Client: My target is D,D-heptose 1,7-bisphosphate phosphatase from a Gammaproteobacteria bacterium: MPKLVILGRDGVINERREGGVETAEDWVPIEGSLEAIARLNHAGVLVALASNQPGVGDGRLPVHELNRIHGRLQQALARVGGHVDGIFFCPHSADAGCSCRKPAPGLLRSAALRLSVALDRVPVIGDSACDVGAAQAARARPCLVRTGRGERTLAESPDLGSACRVFADLGEAVEQILAVRPVP

My starting minibinder is: METYERKVELENGEIVTVKVIKDDEKRKAEVDVKSEKDRLIIAYEPNPIFDLEEIIEFGVDLMNEIRRGR

Predicted structure:
């Protein structure tokens, strides 16, 4: 059982929106995702988000609205007895040439450093090729869910099915992660 | 690298400890908010926000949003 699981936000926890989730009112949880996070919390597994938020750098997403979105996420988790332990995001425009935007590993490395967990056994669960790439670059364990962009990701890059574990959704991913018990 | 810590009162009267870690060379800022109930770490490479007061305000703003639903 891992000490930390790192999640993409959009397409994993909440529904994707064309153009991105840019208001708290547009944030809609994917069925079962909040409960899956609560199960991780109950098992003593730390949970961190790692997301690209280009709307901030593009001027479409004020930082206060990003806080409203993250506030709604934490509020919704609290209703099912869950929480996240850390929020890591890249605020840059997609074309800014920064070093933190996935598939670069910077967000994952920051989460590992701040939560004091080595990445080599950390599942990184995303819906896009950039999530798999970040996990590979960080030498963490890439996982893909079919929710969000996941079906399209697999259609566009069929070899990803052999490069990472694939799950129907976050609920299935967490069920499988928690079913594996490490021997002490 | 600069580390700053301040106690701040939220809208609901709750006192939290806000710790800011700022590293201009790596272009990173982190906010660690701690209360009796929970702890939340937020990290990002700042653009467009990068001065100490803005980082503190960002972390406090998030905690106020979280508490409004509780």
């Amino acid at each position: 059982m891992p000490k930390l699981v790192i999640l993409g936000r959009d397409g994993v926890i909440n529904e994707r929106r064309e153009g991105g989730v840019e208001t708290a009112e547009d944030w809609v949880p994917i069925e079962g995702s909040l409960e899956a996070i609560a199960r991780l919390n109950h098992a003593g597994v730390l949970v961190a988000l790692a997301s690209n938020q280009p709307g901030v750098g593009d001027g479409r997403l004020p930082v206060h609205e990003l806080n409203r979105i993250h506030g709604r996420l934490q509020q919704a988790l609290a209703r099912v007895g869950g929480h996240v332990d850390g929020i890591f995001f890249c605020p840059h425009s997609a074309d800014a040439g920064c070093s933190c935007r996935k598939p670069a590993p910077g967000l994952l490395r920051s989460a590992a450093l701040r939560l004091s967990v080595a990445l080599d056994r950390v599942p990184v669960i995303g819906d896009s090729a950039c999530d798999v790439g970040a996990a590979q670059a960080a030498r963490a364990r890439p996982c893909l869910v079919r929710t969000g962009r996941g079906e399209r990701t697999l259609a566009e890059s069929p070899d990803l099915g052999s490069a990472c574990r694939v799950f129907a959704d976050l609920g299935e991913a967490v069920e499988q992660i928690l079913a594996v018990r490490p021997v002490p | 690298m600069e580390t700053y810590e301040r106690k701040v009162e939220l809208e609901n009267g709750e006192i939290v400890t806000v710790k800011v870690i700022k590293d201009d060379e790596k272009r990173k800022a982190e906010v660690d908010v701690k209360s009796e109930k929970d702890r939340l770490i937020i990290a990002y490479e700042p653009n467009p926000i990068f001065d100490l007061e803005e980082i503190i305000e960002f972390g406090v703003d998030l905690m106020n949003e979280i508490r409004r639903g509780r």

Consultant: Every structure and binding effect I describe is a computed prediction, not an experimental finding.

Client: Would a design with I42Y, F58T, L62N and R70Q outcompete the starting binder?

Consultant: No, it would plausibly lose by a wide margin. Originally, the binder's helix sets Phe58 against the target's Val63, Asn67 and Phe89, and Leu62 against Asn67 and His70. Smaller polar residues may strip away that hydrophobic cover, but this design has no reliable modelled placement to inspect.

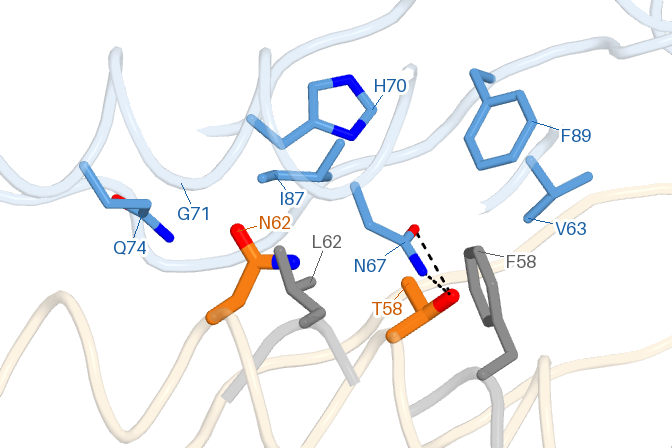
L62N and F58T near target Val63, Asn67, His70 and Phe89, with old side chains gray, new ones orange and target residues blue. These views use one predicted model apiece and draw its polar contacts as dashes; the text follows the consensus of the predictions, so the two can differ.

Client: Are E30D and F58Y together expected to enhance or reduce affinity?

Consultant: They are expected to reduce it. Binder Asp30 preserves the salt bridge to target Arg114, but Tyr58 stops packing against target Asn67 and Phe89, and the binder's Asp61 and Glu65 lose packing too. The added hydroxyl may unsettle the helix's fit.

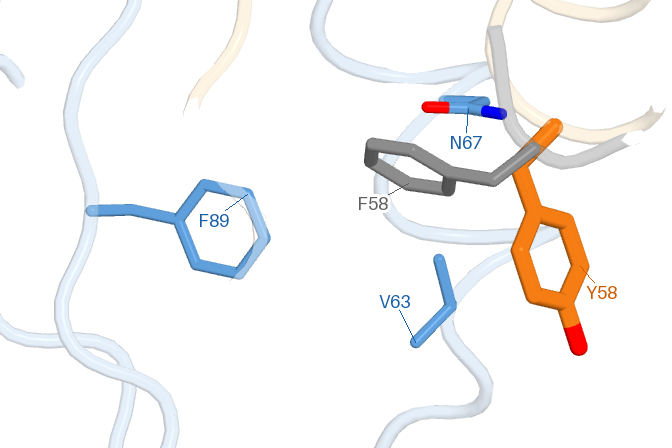
F58Y beside target Val63, Asn67 and Phe89.

Client: I only have budget for improvements. Does L40F with I41V, I66V and R70M qualify?

Consultant: It doesn't; predicted binding goes down. Binder residues 40 and 41 lie in the fourth strand, which pairs with a target strand. Phe40 leaves the target's Gly86 and Ile87 for Gln74, while Val41 loses a backbone hydrogen bond to Asp85 and contact with Phe88. Poorer pairing may outweigh binder Met70's new contact with target Ala78.

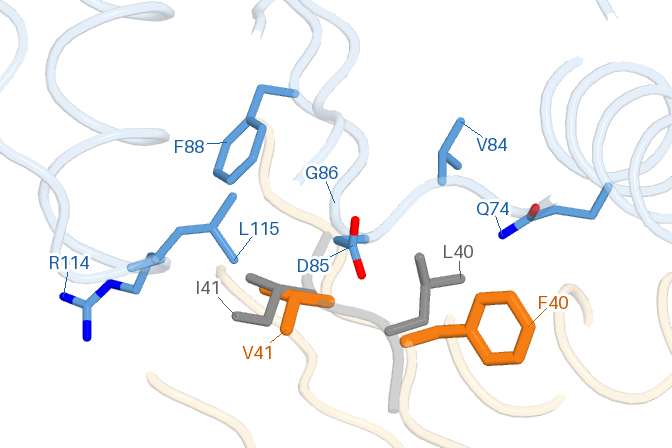
I41V and L40F near target Gln74, Asp85, Gly86 and Phe88.

Client: What is the expected outcome of A43G with R68K?

Consultant: Probably improved binding, making this the best design so far. In the binder's fourth strand, Gly43 gives up alanine's contact with target Phe88 but keeps the backbone hydrogen bonds to Ile87 and Phe89. Binder Ile21 gains contact with target Arg114, and residue 68 still only grazes target Gln75. Losing a methyl may let the strands settle together, though neither swap is isolated.

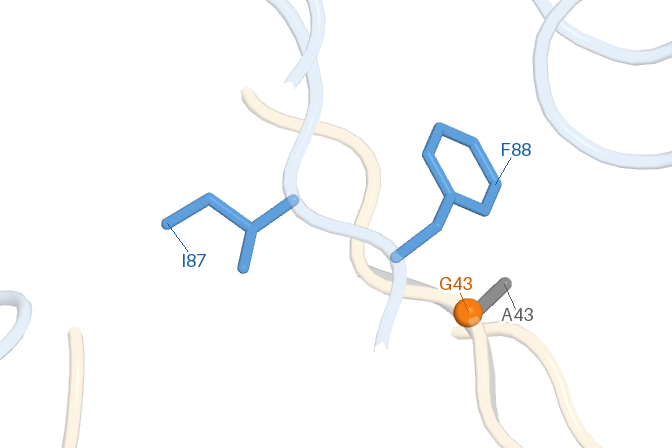
A43G opposite target Ile87 and Phe88.

Client: True or false: adding L62F and I66K would outperform that design.

Consultant: False, it is predicted to underperform badly, with no dependable bound structure. The binder's Leu62 rests on target Asn67 and His70, and its Ile66 on Gln74. A bulky ring or a new charge could disturb this meeting of helices.

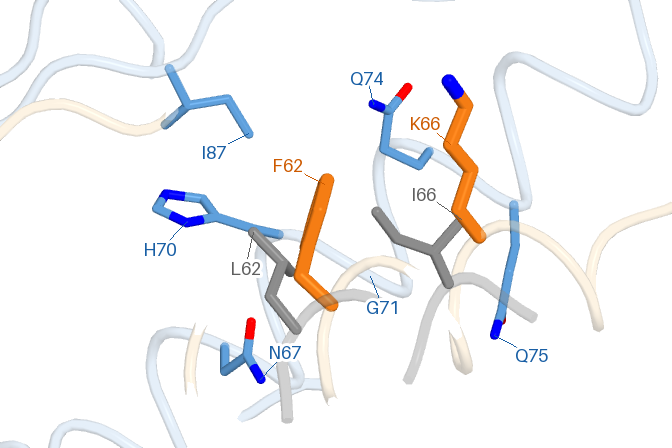
L62F and I66K facing target Asn67, His70 and Gln74.

Client: Would L40A with G43E outcompete the best design so far?

Consultant: No, it would plausibly lose heavily. Binder Ala40 no longer reaches target Gly86 and Ile87. Glu43 hydrogen-bonds to target Ser110, but its backbone bonds to Ile87 and Phe89 disappear, as does binder Ile41's to Asp85. The strand pairing seems to come undone.

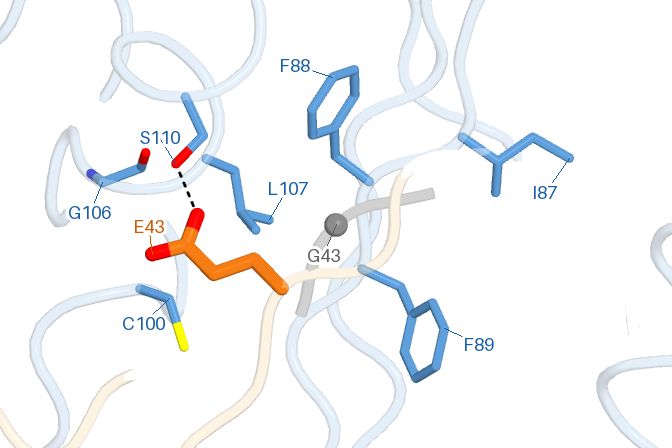
G43E near target Ile87, Phe88, Phe89 and Ser110.

Client: Should I expect G43W with D61T to raise or lower affinity?

Consultant: Expect a steep drop; the complex cannot be modelled with confidence. Tryptophan may not fit where binder Gly43 meets the target strand, and threonine may forfeit the hydrogen bonds from Asp61, in the binder's helix, to target His64 and Asn67.

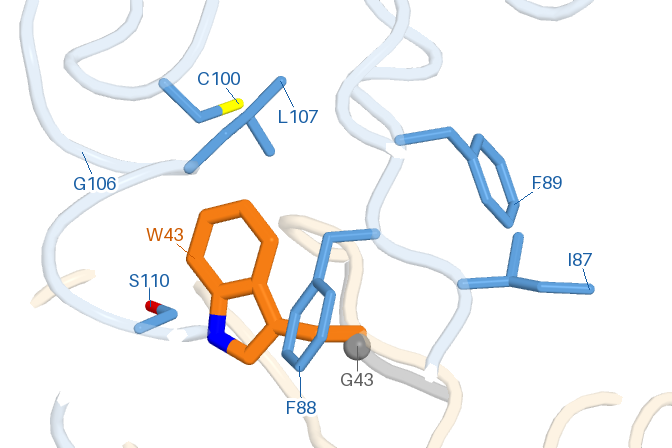
G43W beside target Ile87, Phe88 and Phe89.

Client: Does E45D with P48N earn a place in my budget?

Consultant: It does; predicted binding goes up, so both swaps carry forward. In the loop after the binder's fourth strand, the shorter Asp45 keeps target His92 but releases Ser99 and Cys100, and Asn48 makes no lasting contact. Elsewhere, binder Ile49 meets target Pro91, and Asp32 forms a salt bridge with target Arg114, although binder Arg39 brings a like charge nearby. The benefit may be indirect, through a reshaped loop.

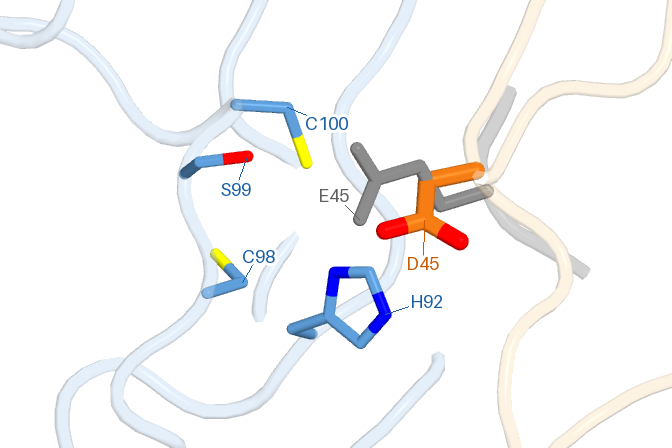
E45D near target His92, Ser99 and Cys100.

Client: What should I expect from P46I with N47K?

Consultant: Probably diminished binding. Neither binder loop position grips the target before or after; residue 47 merely goes from brushing target His92 to brushing Gly57. Some contacts appear elsewhere, but binder Asp32 loses its salt bridge to target Arg114. Proline may have braced the loop, though the contacts give no clear explanation.

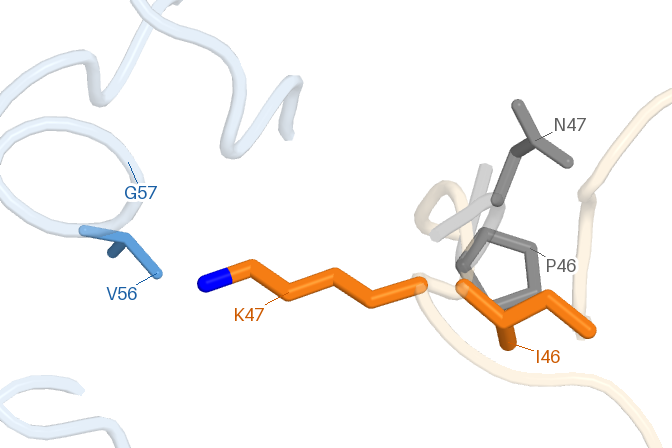
N47K and P46I near target Val56 and Gly57.

Client: True or false: K28V, E30F, N47K and I56H together would beat the best design so far.

Consultant: True, they are predicted to, and all four stay. In the binder's third strand, Phe30 trades glutamate's salt bridge with target Arg114 for packing against Phe88, Ser110, Leu113 and Arg114. A ring suits that largely greasy patch, and binder Asp32 still pairs with the arginine's charge. The other three make little or no contact, so Phe30 is the likeliest contributor, though it isn't tested alone.

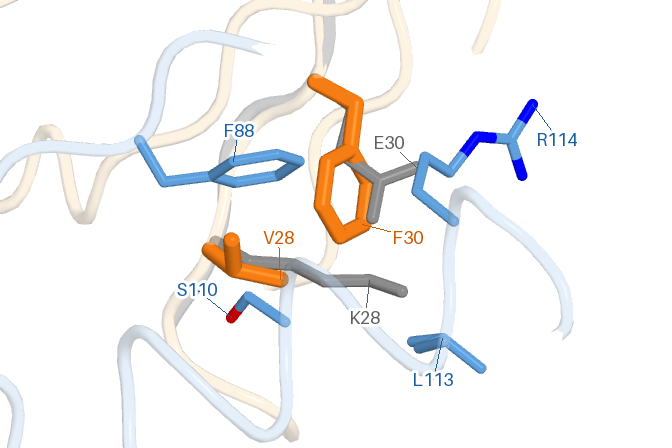
E30F and K28V beside target Phe88, Ser110, Leu113 and Arg114.

Client: Would I41P, I49A, L62P and I66H outcompete that design?

Consultant: No, they would plausibly lose by far, and no trustworthy placement emerges. Proline lacks the backbone NH that binder Ile41 offers for pairing with the target's Asp85 to Ile87 stretch, and at 62 it could kink the binder's helix. The other swaps alter contacts with target Pro91 and Gln74, so the cause is uncertain.

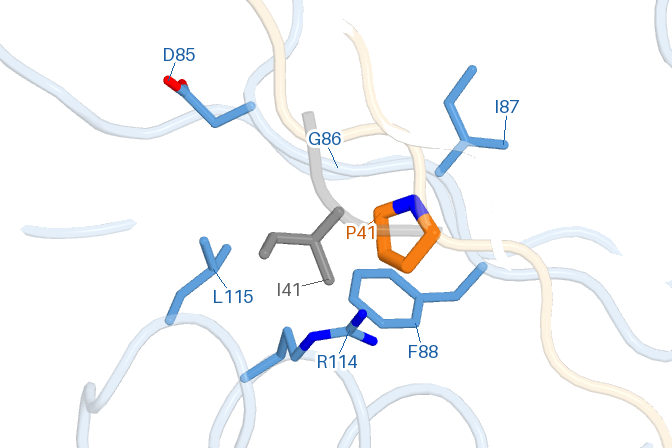
I41P opposite target Asp85, Ile87 and Phe88.

Client: Is I21K with E65S expected to be affinity-enhancing or affinity-reducing?

Consultant: Expected to be strongly reducing. In the binder's second strand, Lys21 puts a positive charge near target Arg114, which isoleucine only skimmed. In the helix, Ser65 keeps the backbone bond to target Gln75 but loses glutamate's packing against His64, Asn67 and Arg68. Repulsion and shorter reach could both hurt.

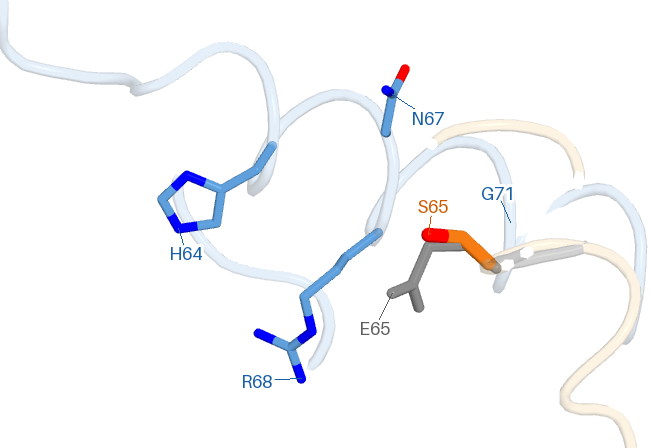
E65S facing target His64, Asn67 and Arg68.

Client: On my budget, does F30Q with I66K qualify?

Consultant: It doesn't; predicted binding falls sharply. Binder Gln30 hydrogen-bonds to target Arg114 but abandons Phe88, Ser110 and Leu113, and binder Asp32's salt bridge goes too. Lys66 still lies against target Gln74. Losing the ring is a plausible cause, but I66K also appeared in an earlier losing design and may share the blame.

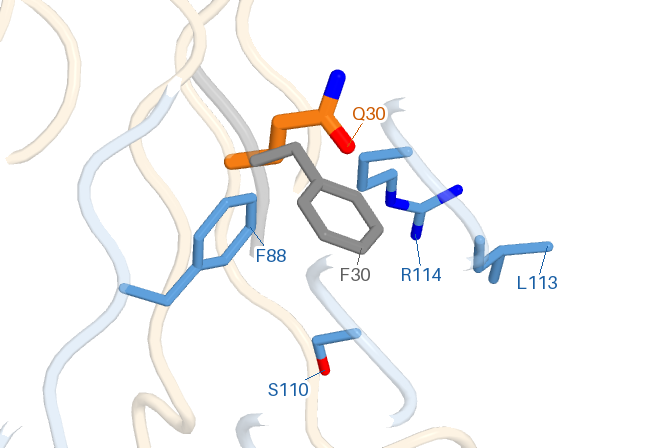
F30Q near target Phe88, Ser110, Leu113 and Arg114.

Client: What is the likely outcome of G43A with G69K?

Consultant: Probably greatly diminished binding. Binder Ala43 retains its backbone bonds and regains target Phe88, while binder Phe30 loses target Leu113. Lys69, at the end of the binder's helix, makes no steady contact, though its neighbours gain hydrogen bonds to target Gln75. The methyl or the lysine may shift the fit, but the contacts don't explain so large a drop.

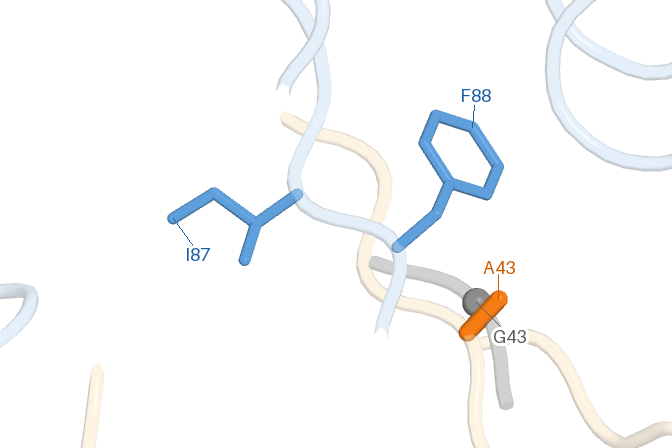
G43A opposite target Ile87 and Phe88.

Client: True or false: I49Q with D61T would outperform the best design so far.

Consultant: False, it is predicted to fall far short. Binder Gln49 loses isoleucine's contact with target Pro91, and Thr61 loses aspartate's hydrogen bonds to target His64 and Asn67. The binder's Phe50 and Glu65 also slip off target Val63 and His64, respectively, suggesting that both loop and helix loosen.

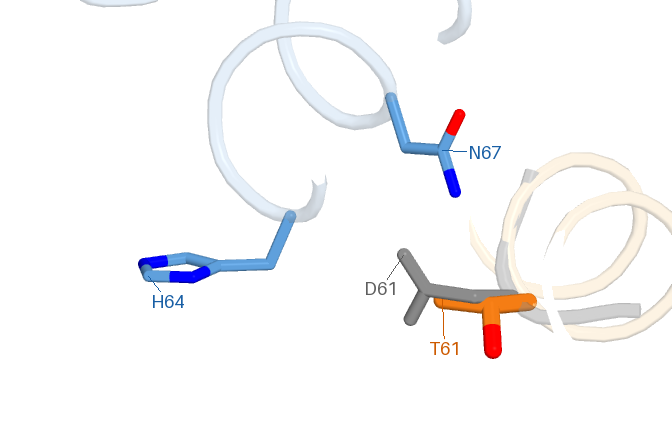
D61T beside target His64 and Asn67.

Client: Which design comes out best overall?

Consultant: The one carrying K28V, E30F, A43G, E45D, N47K, P48N, I56H and R68K. It is predicted to bind far better than the start, with a confidently modelled interface: METYERKVELENGEIVTVKVIKDDEKRVAFVDVKSEKDRLIIGYDPKNIFDLEEIHEFGVDLMNEIRKGR

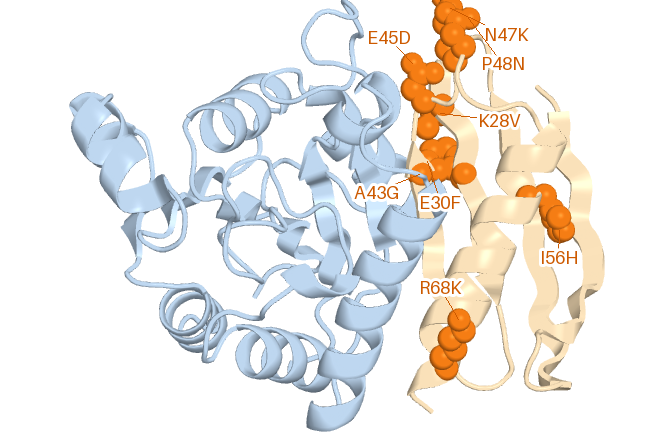
The whole final complex, with the target pale blue, the binder pale orange and side chains that differ from the start as orange spheres.

Client: What does this target want from a binder?

Consultant: The predictions favor a strand whose backbone pairs with target Asp85, Ile87 and Phe89, using the binder's Ile41 and Gly43, with Leu40 packed alongside. They favor an aromatic ring at binder position 30 over the target's Phe88 and Leu113 patch, and Asp32 beside target Arg114. In the binder's loop, hydrophobic Ile49 and Phe50 cover target Pro91 and Val63. Against the target's helix, the binder's Phe58, Leu62 and Ile66 supply nonpolar packing, Asp61 supplies hydrogen bonds, and Glu65 a long side chain.

Since the swaps come in groups, individual preferences remain inferences. The predictions argue against side chains at binder position 43, prolines in the pairing strand or helix, more positive charge near target Arg114, and shrinking or adding polarity to the hydrophobic contacts.